Student: The target is phosphopantetheine adenylyltransferase from Cutibacterium acnes, an enzyme of coenzyme A synthesis.

Its sequence: MKAVFSGSFDPITLGHVDIVTRAAELIDEVVVGVAVNSAKNGIFSMDERVAFVKDAVADIPGVEVALVDGLLVDFCTEMGADAIIRGLRFGGDFDYELQMAHLNKAMSGIETILLPAGREFGTISSSMIRSAACNGGNVSEFVPGMVNTALHERFPH

The starting nanobody, numbered sequentially: QVQLQESGGGLVQAGGSLRLSCAASGRTDSILLMGWFRQAPGKEREFVAAISWGSGNTYDADSVKGRFAISRDNAKNTVYLQMNSLKPEDTAVYYCAAFADDDGDYDYGVLVYWGQGTQVTVSS

Predicted structure:
Amino acid sequence: MKAVFSGSFDPITLGHVDIVTRAAELIDEVVVGVAVNSAKNGIFSMDERVAFVKDAVADIPGVEVALVDGLLVDFCTEMGADAIIRGLRFGGDFDYELQMAHLNKAMSGIETILLPAGREFGTISSSMIRSAACNGGNVSEFVPGMVNTALHERFPH
Amino acid sequence: QVQLQESGGGLVQAGGSLRLSCAASGRTDSILLMGWFRQAPGKEREFVAAISWGSGNTYDADSVKGRFAISRDNAKNTVYLQMNSLKPEDTAVYYCAAFADDDGDYDYGVLVYWGQGTQVTVSS
């Protein structure tokens, strides 16, 4: 079984790493798909985001990193993936995730696996990390080490 | 925000044709995919057809294969559904939908915007 976990990862957080790690324990092959397009208020280039993701998942067996340009279901078909992985956070829009799962299934036959975020990561998002780091906040507990270093270089005190 | 405006619905005899249009406005630079869904009375909303905004790839439900064709005009931010060989079971409210990248934190989980719907009635 092959599944895709995709995102902008601007930046990747430890919440994302938690989902990838748990998915890799259940699924033979996990592809972390880094979107070519950045987040609306993103701060890192595509090359930076790819480097962060590769570093963050380097030690997780059965994980590869790839670029996603365009629709996720087209990428999944190209990669021979059987499923899409989505993380669910507290306060997340479950009805939205259900609608997307049904659409992706109807368009491509690809199933969606929903994984609840670990309790310690239930409120972490890339946008929260960007905002906190921009304002001098300490985000080291929420991001991989390479990301933390890059955030300090981007937003020096 | 994306706003959607459908047009082209109406009453048609079985075997006839209609062309639906859906124009998008607002933050249209974020659109990844546009398409059509339909809902008959007492039934769940079902997928009909979609077109990728970047690649132009099309996706059709089995129930409409060979009869409906989706197309786009990116300059007008408009998608079209050509419906041929209409059957009474195609009677439904047809909803335009746009799937747009919002903020990037949901990472290919996109926001869905819906039109108000347009009635298509196929008489026997």

Where is the site?

Tutor: It includes the target's helical residues Y96, M100, L103 and M107, nearby L71 and D74, and a polar region around R86 and S127. All structures and outcomes here are computed, not measured, and real binding may differ.

Student: Which way does affinity move with L33→N, Y59→I and Y106→K together?

Tutor: Downward, in the prediction, with no reliable pose. The binder's L33 (CDR1) and Y59 (CDR2) originally cover target L71 and M107, while Y106 (CDR3) hydrogen-bonds through its backbone to target R86. Losing hydrophobic cover may hurt, but no change is isolated.

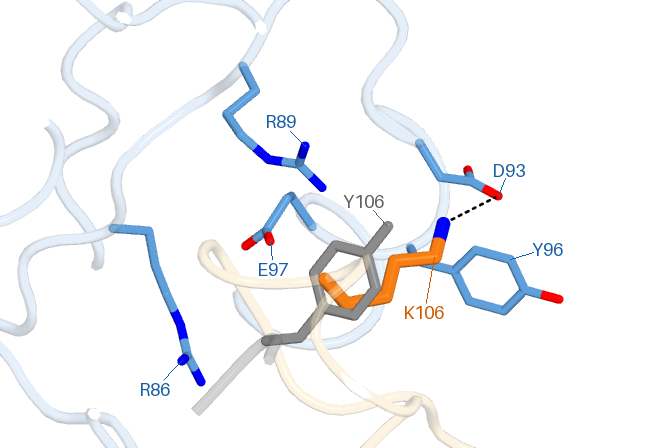
Y106→K near target R86 and Y96, with the old side chain gray, the new one orange and target residues blue. In every panel, a dashed line is a polar contact in that particular model; the text goes by what most predictions agree on, which may be fewer bonds.

Student: Does D107→S, in CDR3, leave binding increased, decreased or unchanged?

Tutor: About unchanged, as modelled. Serine keeps the backbone bond to target R86, touches F5 and bonds to the S6 backbone. However, binder D105 loses its hold on target S127, perhaps offsetting those gains.

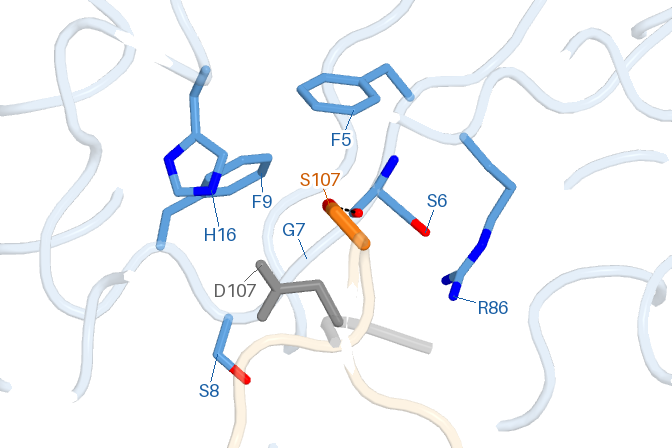
D107→S near target F5, S6 and R86.

Student: Does L33→V weaken or strengthen the association?

Tutor: It is predicted to do neither. Valine still reaches target L71 and M107, so a shorter hydrophobic side chain seems sufficient.

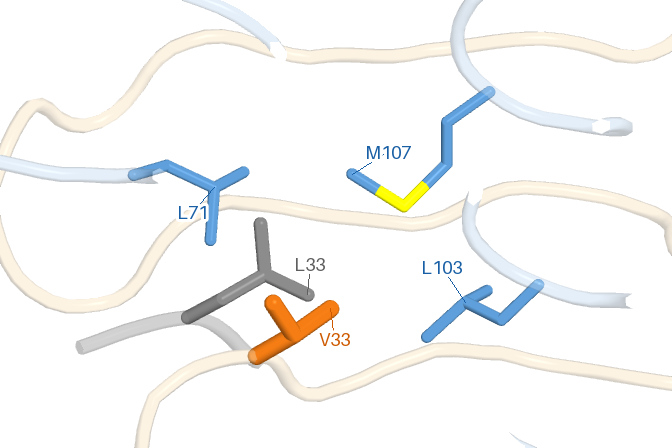
L33→V beside target L71 and M107.

Student: Does S52→M, in CDR2, strengthen binding?

Tutor: No, predicted binding gets weaker. Serine sits against target L71, whereas the methionine mutant has no dependable pose. The longer side chain may not fit.

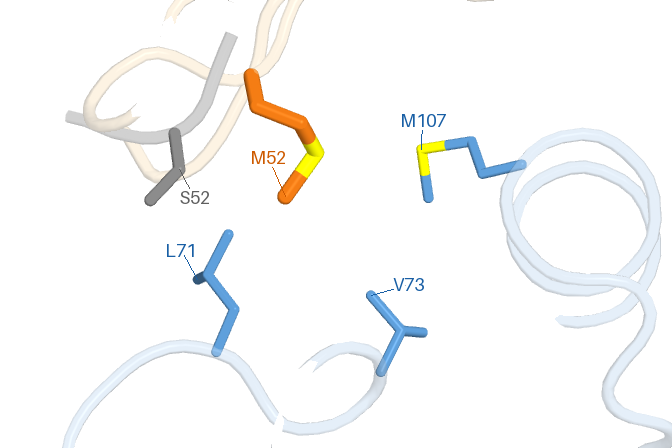
S52→M near target L71, V73 and M107.

Student: Where does V112→L, in CDR3, take the affinity?

Tutor: Upward, by prediction. Valine only grazes target Y96 and M100, but leucine rests against Q99 and L103, its extra reach probably filling space along the helix. Binder L32 also gains target G70, and binder F99 gains M107. This mutant becomes the baseline.

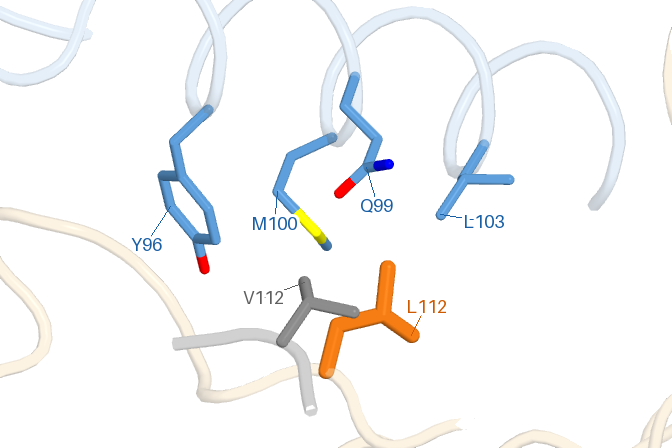
V112→L beside target Y96, Q99, M100 and L103.

Student: How would you classify S52→Y with D103→I and G109→R?

Tutor: Predicted binding is greatly decreased, and the pose is uncertain. In the baseline, S52 hydrogen-bonds to target D74, while in CDR3, D103 lies against target K40 and G109 skims R86 and Y96. Crowding or unfavorable charge could each contribute.

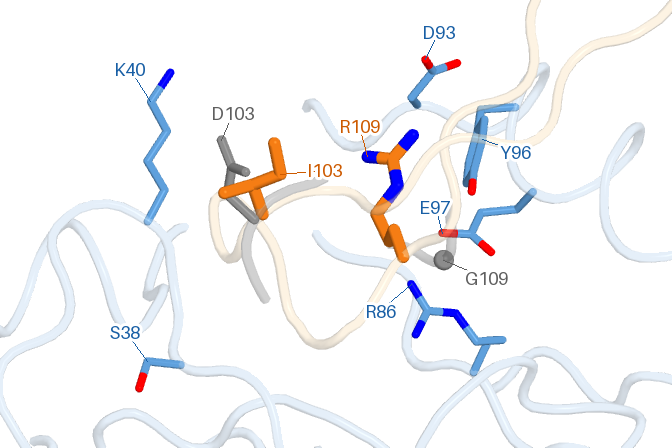
D103→I and G109→R near target K40, R86 and Y96.

Student: Do S55→H, Y59→I and G104→V weaken or strengthen the association?

Tutor: They weaken it sharply in the model, leaving no clear placement. In CDR2, S55 and Y59 both hydrogen-bond to target D74, and CDR3's G104 brushes target S8 and A39. The changes may disturb those bonds or stiffen CDR3.

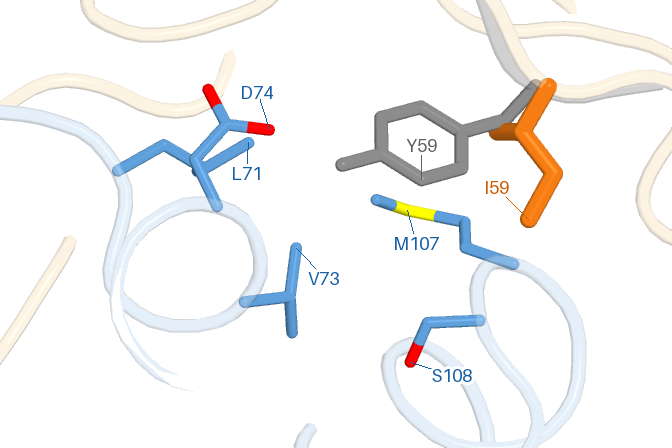
Y59→I, laid onto the earlier design's pose, near target L71, D74 and M107.

Student: Does combining Y106→F, Y108→F and L112→V strengthen binding?

Tutor: No, it is expected to be much weaker, with no trustworthy pose. Beforehand, Y106 lightly meets target S6 through S8 and R86, and CDR3's Y108 bonds to R86 through its backbone. Undoing the helpful leucine plausibly costs something, though both hydroxyls go too.

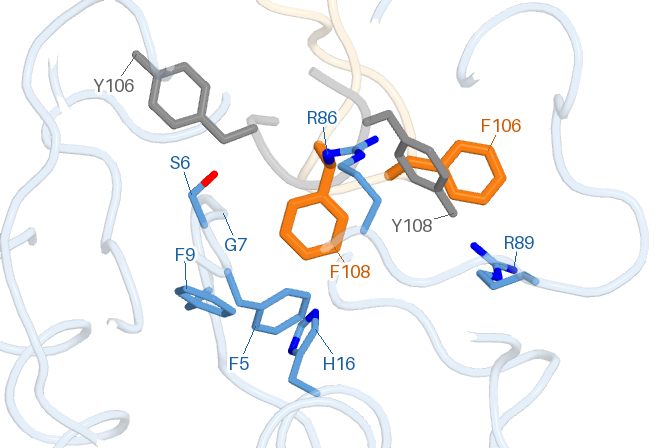
Y108→F and Y106→F near target S6, H16 and R86.

Student: Which direction does affinity move with Y106→R?

Tutor: Upward, in the prediction, making this the baseline. Tyrosine's contacts are marginal, and arginine merely brushes target R86, so the contacts don't explain the gain.

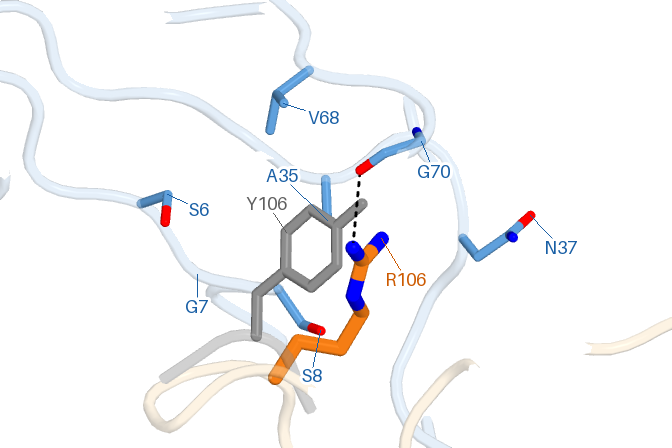
Y106→R near target S6, G7 and S8.

Student: With Y59→F, is binding increased, decreased or unchanged?

Tutor: Essentially unchanged, as computed. The hydrogen bond to target D74 goes, but the ring stays against V73, M107 and S108 and adds L71. The hydroxyl appears dispensable. The baseline keeps tyrosine.

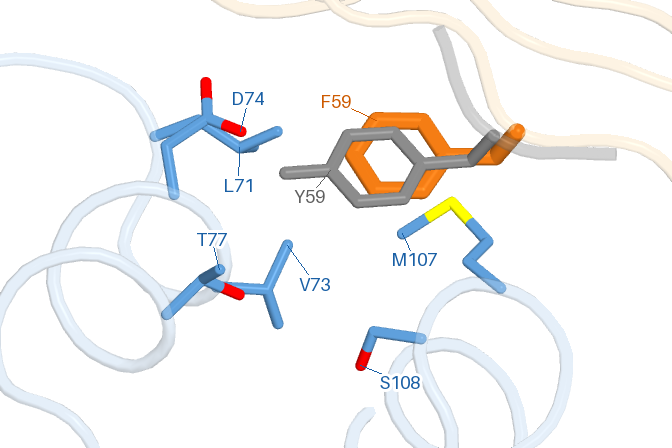
Y59→F among target L71, V73, D74 and M107.

Student: Does Y108→N weaken or strengthen the association?

Tutor: Neither, the model suggests. Tyrosine has only a faint contact with target R86, and asparagine hydrogen-bonds to target S6 without evident benefit. The ring seems unnecessary here.

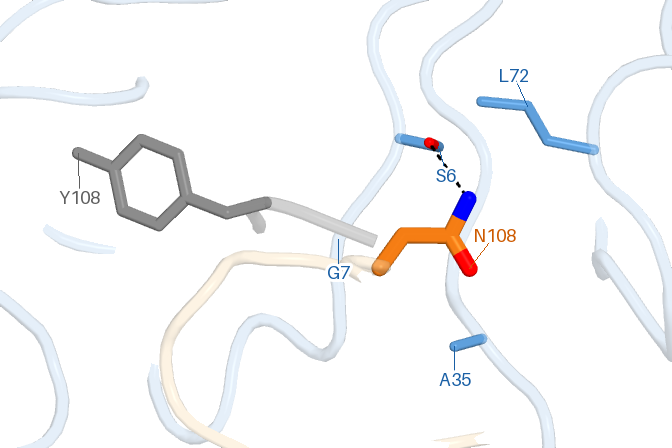
Y108→N near target S6 and G7, with the old binder laid onto the new pose.

Student: Do N57→Q, Y59→F and Y108→H strengthen binding?

Tutor: No, modelled binding gets far weaker, and no pose is convincing. CDR2's N57 and Y59 both hydrogen-bond to target D74 in the baseline. Since Y59→F is tolerated alone, suspicion falls on the longer glutamine, the histidine replacing Y108 near target R86, or the combination.

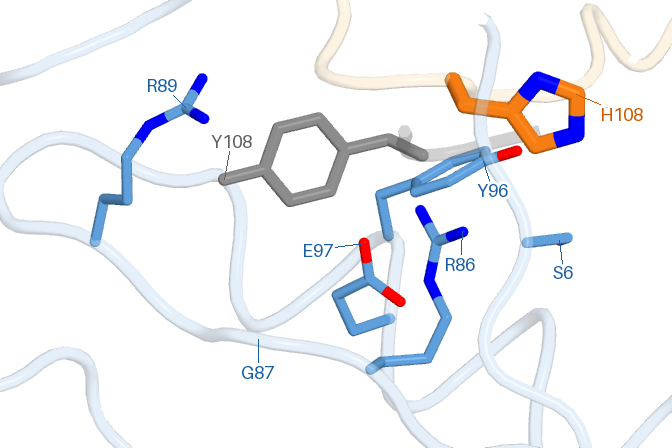
Y108→H, laid onto the earlier design's pose, near target R86 and Y96.

Student: Which way does affinity go with Y59→F, F99→L and Y108→S?

Tutor: Upward, as predicted, giving a new baseline. F59 covers target L71, V73 and M107. In CDR3, L99 keeps target M100 but gives up L103 and M107, and S108 just grazes R86 and Y96. Binder F47 gains target L103 and binder D105 bonds to S127, while binder D103 and D107 lose backbone bonds. Smaller side chains may let CDR3 settle differently, but no single change can take the credit.

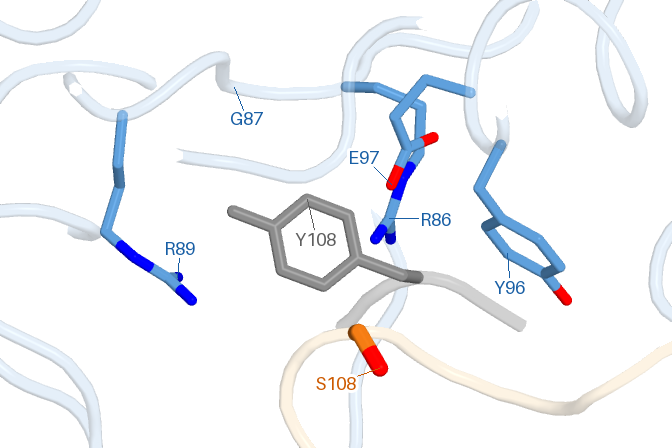
Y108→S near target R86, R89 and Y96.

Student: How would you classify the reversal R106→Y?

Tutor: Predicted binding is decreased. Arginine has no lasting target contact, while tyrosine leans on target S8, yet arginine is again preferred. An added contact need not help, and the reason remains unclear.

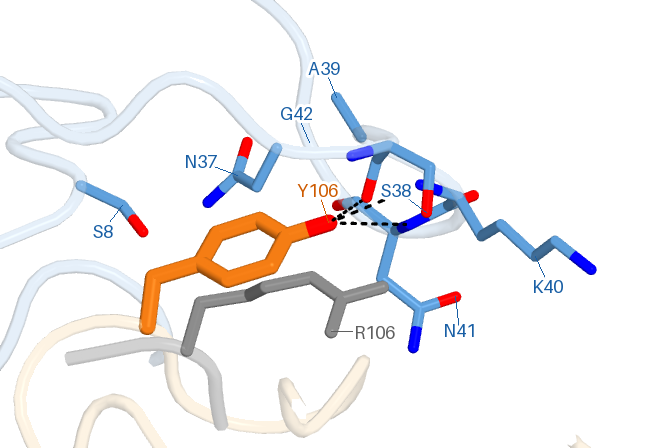
R106→Y near target S8, N37 and K40.

Student: Does D107→G weaken or strengthen the association?

Tutor: It weakens it, in the model. Aspartate now hydrogen-bonds to target H16 and forms a salt bridge with R89, whereas glycine only skims G7, S8 and R86. Binder L112 also loses target L103, and new hydrogen bonds elsewhere in CDR3 don't compensate. Serine's earlier tolerance suggests that a polar side chain matters, though that baseline lacks the salt bridge.

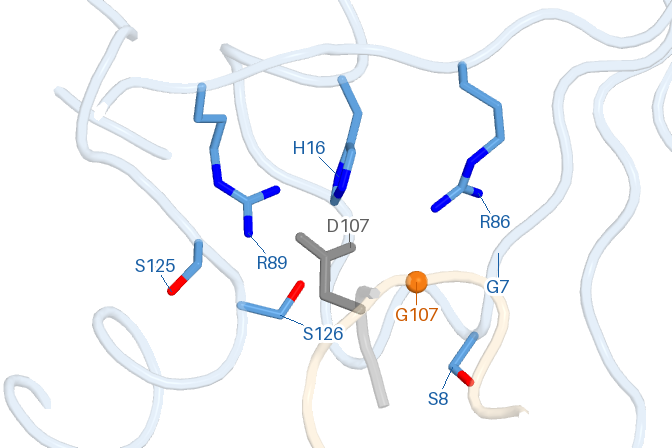
D107→G near target H16, R86 and R89.

Student: Does L33→M strengthen binding?

Tutor: No, predicted binding stays about the same. Methionine meets target L71 and M107 just as leucine and valine do, suggesting that hydrophobic character matters more than exact shape.

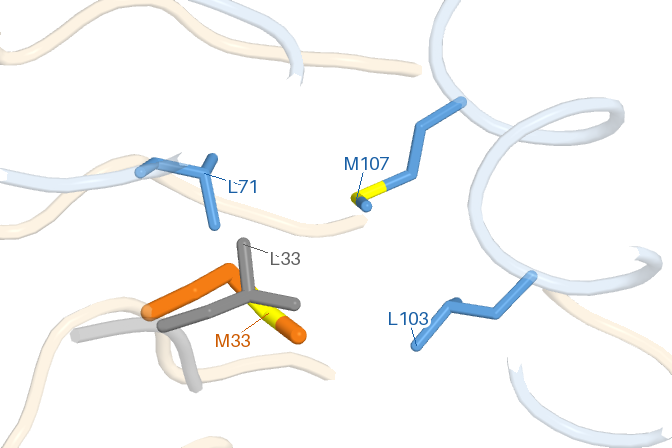
L33→M beside target L71, L103 and M107.

Student: Where do A50→E, D103→Y and R106→Q move the affinity?

Tutor: Steeply downward, by prediction, with no settled pose. CDR2's A50 sits at the edge of target M107, D103 lightly touches target K40 and N41, and R106 has no regular partner. A charge beside that hydrophobic patch could be costly, but the changes aren't separated.

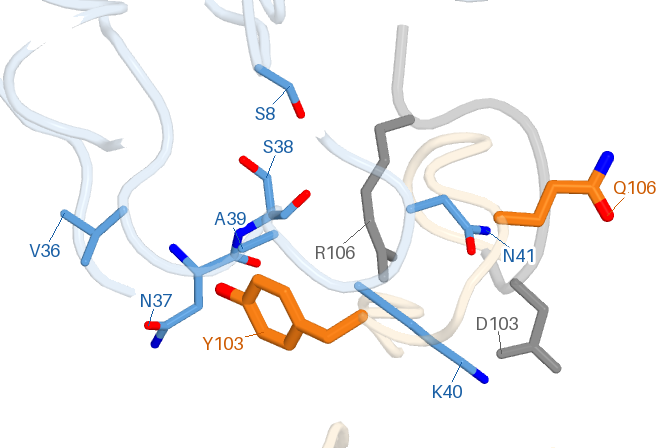
D103→Y and R106→Q, laid onto the earlier design's pose, near target N37, K40 and N41.

Student: Which design is best overall?

Tutor: The one carrying Y59→F, F99→L, Y106→R, Y108→S and V112→L. Its predicted binding is far better than the start's, and its interface is modelled with confidence.

Its sequence: QVQLQESGGGLVQAGGSLRLSCAASGRTDSILLMGWFRQAPGKEREFVAAISWGSGNTFDADSVKGRFAISRDNAKNTVYLQMNSLKPEDTAVYYCAALADDDGDRDSGVLLYWGQGTQVTVSS

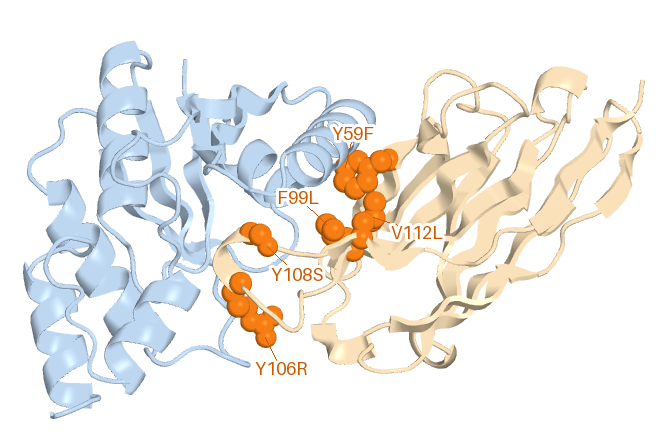
The final complex, with the target pale blue, the binder pale orange and side chains differing from the start as orange spheres.

Student: What does this target want from a binder?

Tutor: The predictions favor hydrophobic cover over target L71, V73, M100, L103 and M107. That comes from a nonpolar residue at binder position 33, an aromatic ring at 59, framework F37 and F47, L99, and leucine rather than valine at 112.

They also favor compact polar partners: binder S52, S55 and N57 around target D74, binder D105 at target S127, and binder D107 at target H16 and R89. Arginine beats tyrosine at binder 106, and 108 tolerates small polar residues.

Avoid bulk at binder 52 and glycine at 107. Be wary of polarity at 33, charge at 50, isoleucine at 59 and replacing D103, though that evidence comes only from combined changes.